# Fitting a helical minibinder to a mushroom lectin domain

How do you cover a patch of aromatic side chains when both acids and bases surround it? That is the problem posed by this site on a ricin B lectin domain-containing protein from Agaricus bisporus, which our 63-residue minibinder meets with two helices. Every structure and outcome here is computed, with no experiment behind it.

Target sequence: MAQARKIPLDLPGTRILNGANWANNSATENLATNSGTLIIFDQSTPGQDADRWLIHNYLDGYKIFNMGSNNWASVSRGNTVLGVPEFDGQTCKWAIEYSGNGEEFWIRVPREGGGGAVWTIRPASDQGPTTVFLDLLKETDPNQRIKFVV

Starting binder: SPLSPEDRERIARLERFLPKLRRILRRLRRDAEDGGSSESSSELIREYARMIDIVERALRALQ

Structure prediction before any mutation:
Amino acid sequence: MAQARKIPLDLPGTRILNGANWANNSATENLATNSGTLIIFDQSTPGQDADRWLIHNYLDGYKIFNMGSNNWASVSRGNTVLGVPEFDGQTCKWAIEYSGNGEEFWIRVPREGGGGAVWTIRPASDQGPTTVFLDLLKETDPNQRIKFVV
Amino acid sequence: SPLSPEDRERIARLERFLPKLRRILRRLRRDAEDGGSSESSSELIREYARMIDIVERALRALQ
């Protein structure tokens, strides 16, 4: 049955994948901003489990915690997603929805009635490293497709 | 049965992580007792305690 898959809540240390890349959040100074720390999708293993996440339920959604940085993934200024050191139930709660395709999901801002903006991975360029933005769901956009691997 | 290399790595990761979480929780509780108690500090304390419980359960399941 190709129904919604459960997020593995009982095995901390999940990687969050987009294509061949995975999310990491490190406390290095060059990734810090005034609003939080960049979440980078690449193939690095920057140490101290910066690429490993604890995902567990919070109300009708999920919290996404980085085991290396001790930050929560949070909605931030300019429709970005950053790691922040203090949990806030309004900005750190996420919906995770099965895309209907393979083992791929969307991570979405919860909204009453559905339809919130989703994590959208912007590839690295001469302008900077990969970053996570919030954009309208486009069901065929591979930059919005997420896998969870323990 | 013998632990796989993958399971040994998971255990090592959780064993490094658990004292880090416990240290943070102790600091948060100490700060709250010294007159810094608030709804936000209470929420953060609860979240770290929950994460510690989840990690402890995962370690038991792997061993």

The binder's first helix lies along target loops carrying Pro12, Asp49 and Met67. Its second crosses strands bearing the target's His56, Lys63, Phe65 and Trp72. All substitutions are in the binder, and each variant is compared with the parent sequence, the best design so far.

## The first helix and the loops

Is binding diminished in the K20E variant? Prediction: yes, diminished.

Binder Lys20 hydrogen-bonds to the backbone of target Met67 and Gly68, whereas glutamate only grazes target Asn70. A carboxylate cannot donate hydrogen bonds to backbone carbonyls, which probably explains the loss.

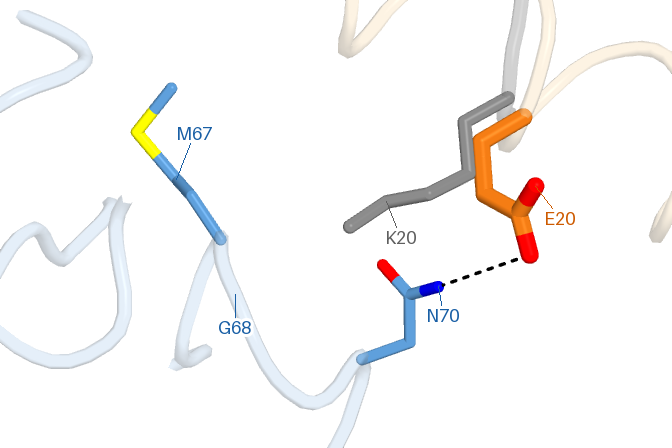
K20E beside target Met67, Gly68 and Asn70, with the old side chain gray, the new one orange and target residues blue. Each close-up shows one of several predicted models, with close polar atoms joined by dashes; the text follows the consensus of the predictions, so the two can differ.

Do R10I, R13W and M51F together weaken or strengthen the binder's grip? Prediction: they weaken it greatly.

In the parent sequence, Arg13 forms a salt bridge with target Asp49, Met51 nestles among target Leu54, His56, Phe65 and Trp72, and Arg10 brushes target Val150. The variant cannot be placed reliably. Its larger rings may fit poorly, but no single substitution can be blamed.

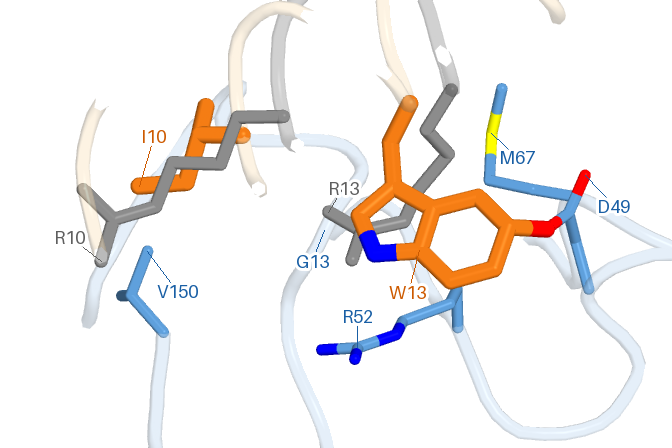
R13W and R10I with target Asp49, Arg52, Met67 and Val150.

Is binding enhanced by R10E? Prediction: no, sharply diminished.

No dependable binding arrangement emerges. Binder Arg10's slight contact with target Val150 does not explain so large an effect, though the reversed charge may matter.

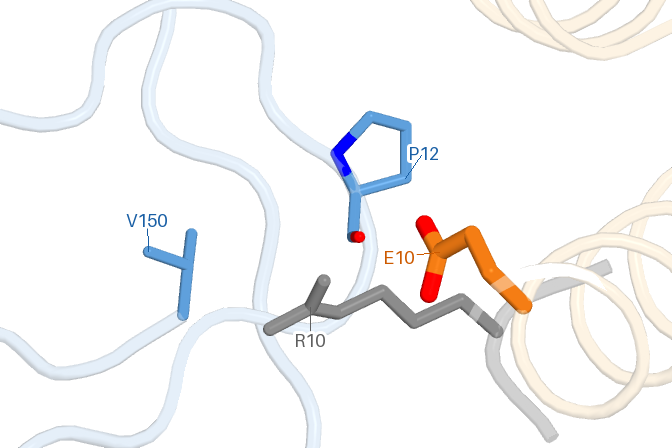
R10E near target Pro12 and Val150.

## Around the target's Lys63

Would passing over the K20R, I24E and E47R combination mean missing a better binder? Prediction: no, binding declines steeply.

Binder Lys20 originally reaches the target backbone, Ile24 touches target Asn70, and Glu47 pairs with target Lys63. The variant's placement is uncertain. Facing that lysine with arginine is one plausible cause, though the other substitutions may contribute.

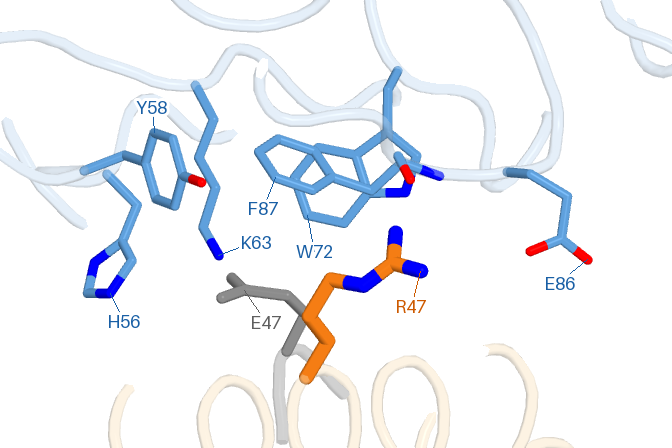
E47R with target Lys63, Trp72 and Phe87.

What should we anticipate for binding from E47Y alone? Prediction: a large decline.

Binder Glu47 both rests against target Phe87 and salt-bridges target Lys63. With tyrosine, no convincing complex appears, suggesting that a ring cannot stand in for the negative charge.

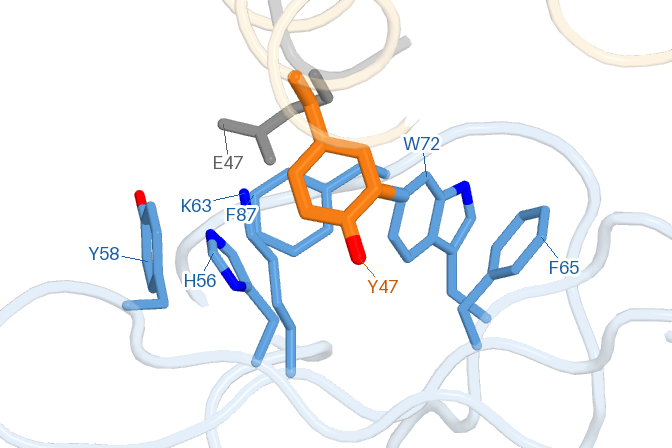
E47Y among target Lys63, Trp72 and Phe87.

What does R50E do to affinity? Prediction: it raises it.

Binder Arg50 holds a positive charge close to target Lys63. Glutamate keeps the contact with target His56 and turns that likely repulsion into a salt bridge, while binder Glu47 gains contact with target Trp72. This apparently outweighs the packing lost by binder Leu21 and Ile24. R50E joins the parent sequence.

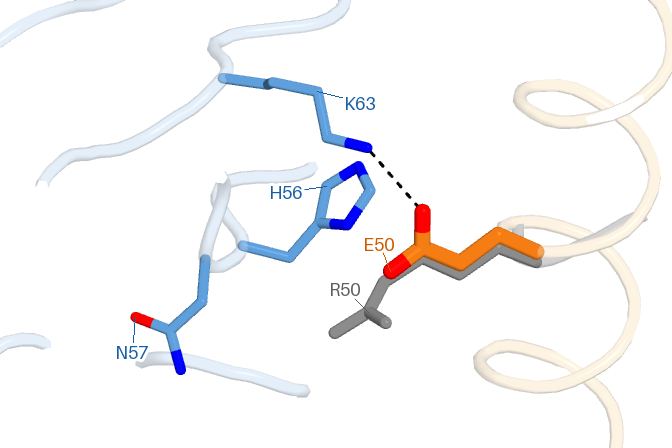
R50E beside target His56, Asn57 and Lys63.

## The aromatic center and neighboring loops

Is binding diminished in the R13F variant? Prediction: yes, severely.

Phenylalanine still lies against target Asp49, Arg52 and Met67, and adds target Gly13. However, the salt bridge to Asp49 disappears, as does a hydrogen bond from binder Arg10 to the backbone of target Val150. In this background, extra packing seems a poor trade for those polar links.

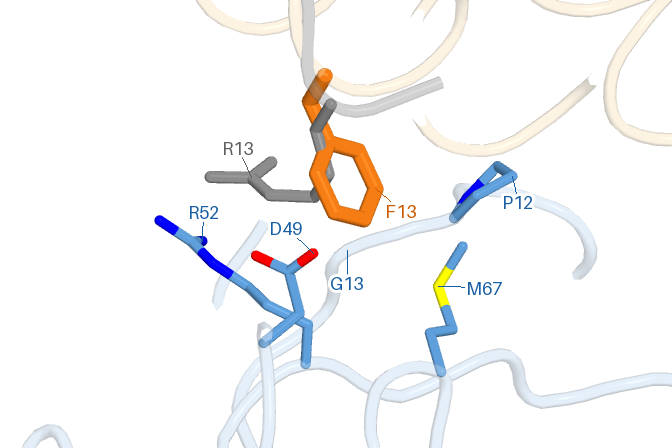
R13F with target Gly13, Asp49, Arg52 and Met67.

Does M51L weaken or strengthen the grip? Prediction: it strengthens it.

Binder Met51 touches target Leu54, Phe65 and Trp72, while leucine keeps only Phe65. Yet binder Ile54 now meets target Asp10 and Leu54, and binder Arg57 salt-bridges that same aspartate. The shorter, less flexible side chain may let its neighbors settle closer. M51L is carried forward.

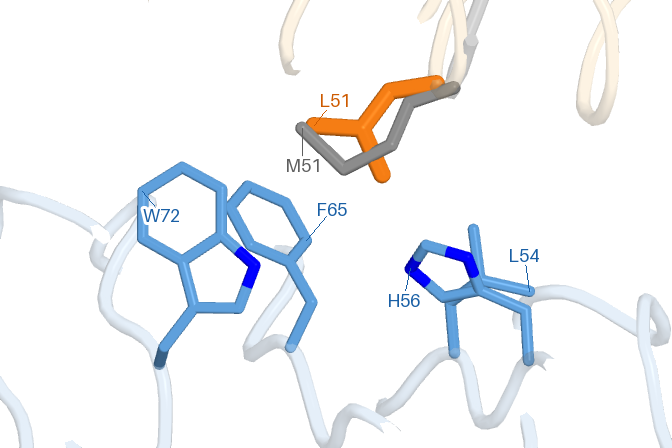
M51L among target Leu54, His56, Phe65 and Trp72.

Is binding enhanced by combining R13Q, L14F and K20H? Prediction: no, greatly diminished.

Binder Gln13 retains only target Arg52, Phe14 stays on target Pro12, and His20 exchanges the backbone hydrogen bonds for one to target Asn70. Binder Phe17 and Leu44 also lose target Phe65 and Trp72, respectively. Removing two polar anchors may loosen the whole interface, though the individual effects cannot be separated.

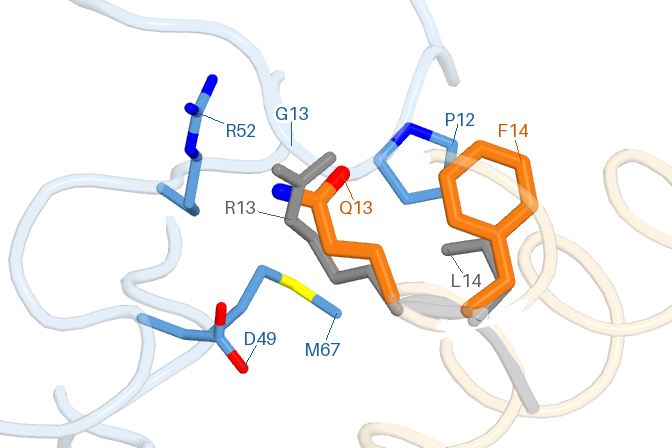
R13Q and L14F near target Pro12, Asp49 and Arg52.

Would passing over the L14V, K20L and I54M combination mean missing a better binder? Prediction: no, binding falls sharply.

The parent sequence uses Leu14 against target Pro12, Lys20 against the target backbone, and Ile54 against target Asp10, Leu54 and His56. Leucine's side chain cannot make lysine's hydrogen bonds, but without a trustworthy structure for the variant, the cause stays open.

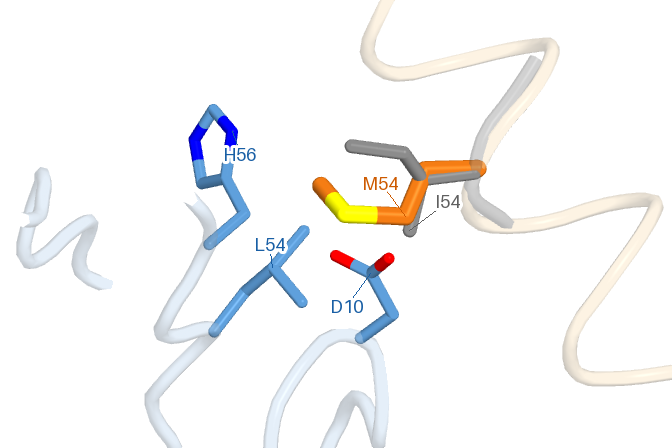
I54M with target Asp10, Leu54 and His56, the variant overlaid on the parent sequence's pose.

## The rim of the interface

What should we anticipate for binding from R22Q? Prediction: essentially no change.

Neither side chain at binder position 22 makes lasting contact with the target. Binder Glu50 picks up packing against target His56, but the parent sequence stays as it is.

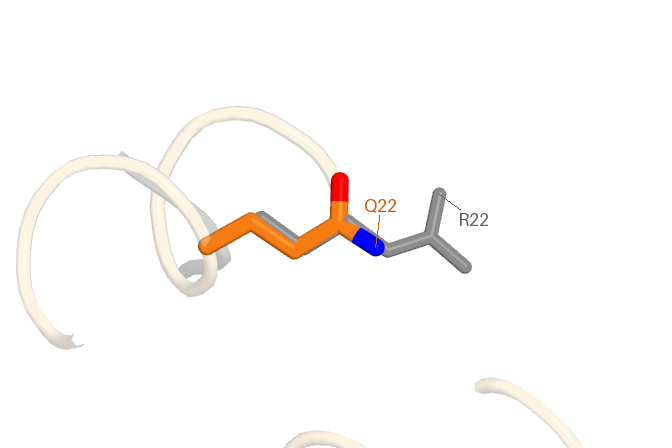
R22Q, with no target residue close enough to draw.

What do R10Y, R13F and E50I together do to affinity? Prediction: they leave it about the same.

The salt bridges from binder positions 13 and 50 both go. In exchange, binder Tyr10 packs against target Pro12 and hydrogen-bonds to its backbone, Phe13 spreads onto target Pro12 and Gly13, and Ile50 meets target His56. Since R13F alone is so costly in an earlier background, these new contacts may be compensating. The variant is not adopted.

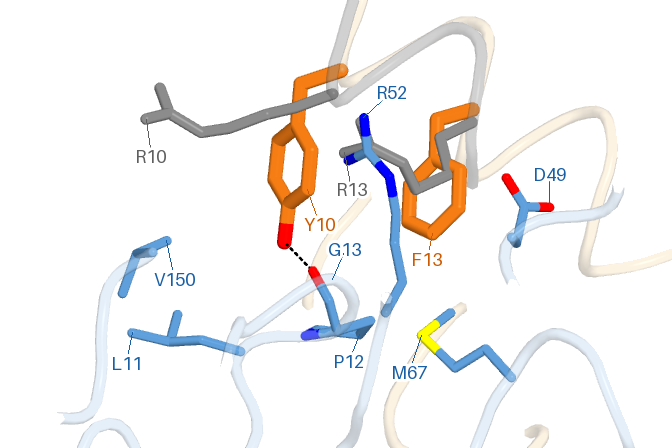
R13F and R10Y with target Pro12, Gly13, Asp49 and Met67.

Is binding diminished in the L21K variant? Prediction: yes, diminished.

Binder Leu21 only skims target Asn70, whereas lysine packs against it and adds a hydrogen bond. Meanwhile, binder Arg57 loses its bridge to target Asp10. The contacts give no clear explanation, though stripping water from lysine may cost more than the new bond repays.

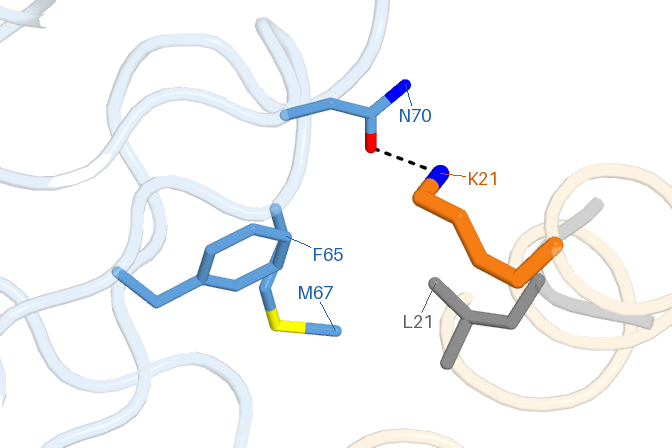
L21K near target Phe65, Met67 and Asn70.

Do R22Q, E43Q and V55T together weaken or strengthen the grip? Prediction: they strengthen it.

As before, binder position 22 has no steady partner, 43 brushes target Phe87, and 55 brushes target Pro12. Binder Glu50 gains contact with target His56, while binder Arg57 loses its salt bridge. These shifts do not explain the gain, and R22Q alone makes little difference. All three substitutions enter the parent sequence.

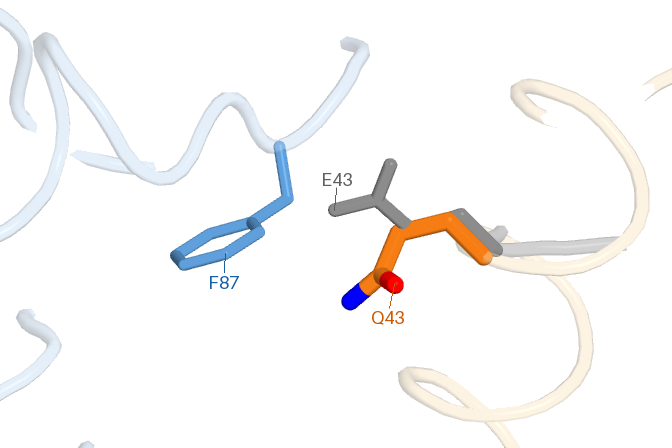
E43Q beside target Phe87.

## The second helix and the strands

Is binding enhanced by L51V? Prediction: no, essentially unaltered.

Valine keeps leucine's contact with target Phe65 and adds target Leu54. Either compact aliphatic side chain seems to suit this spot, and the parent sequence retains leucine.

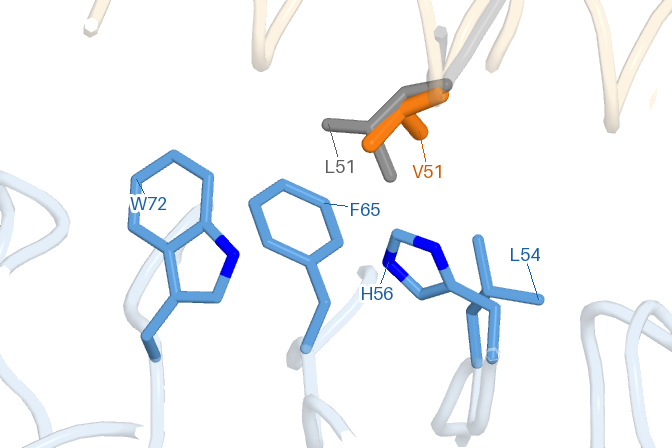
L51V among target Leu54, His56, Phe65 and Trp72.

Would passing over the L21A, E47D and A58E combination mean missing a better binder? Prediction: no, binding is much weaker.

Binder Asp47 still pairs with target Lys63 but no longer reaches target Phe87. Binder Ala21 has no stable contact, and Glu58 puts a charge against target Pro12, where alanine sat. Farther away, binder Arg13 loses its salt bridge and Tyr48 leaves target Trp72, suggesting that the substitutions jointly shift the binder.

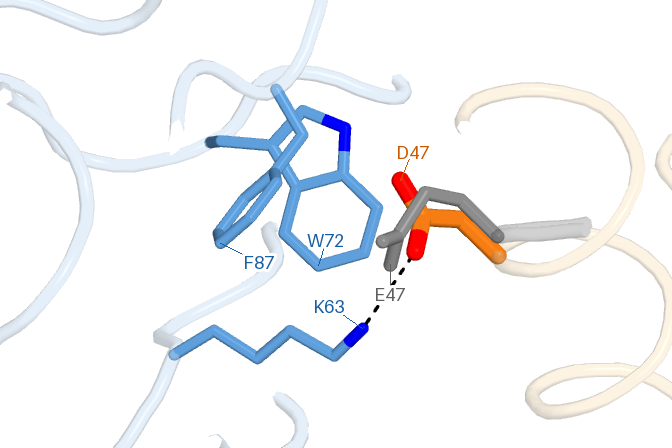
E47D with target Lys63, Trp72 and Phe87.

## What this surface asks of a binder

The best design carries R22Q, E43Q, R50E, M51L and V55T. Its interface is modelled confidently, and it is predicted to bind far better than the starting binder.

Final sequence: SPLSPEDRERIARLERFLPKLQRILRRLRRDAEDGGSSESSSQLIREYAELIDITERALRALQ

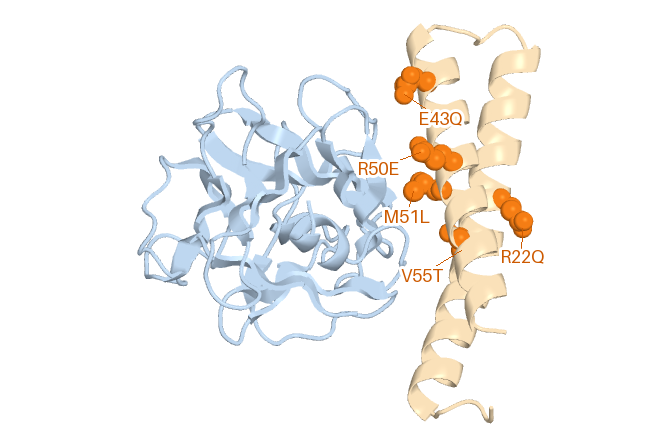
The final complex, with the target pale blue, the binder pale orange and side chains that differ from the start as orange spheres.

On the binder's second helix, the predictions favor glutamates at 47 and 50, both facing target Lys63, and leucine or valine at 51 against target Phe65. Binder Leu14, Phe17, Leu44, Tyr48, Ile54 and Ala58 supply the surrounding hydrophobic packing, although none is varied alone.

On the first helix, they favor Arg13, which joins binder Arg16 in pairing with target Asp49, and Lys20 as a donor to the backbone of target Met67.

The predictions argue against glutamate at binder position 10 or 20, lysine at 21, tyrosine at 47, and positive charge beside target Lys63. Phenylalanine at binder position 13 is tolerated here only in the variant that also carries Tyr10 and Ile50, so a salt bridge seems best kept unless other contacts can replace it.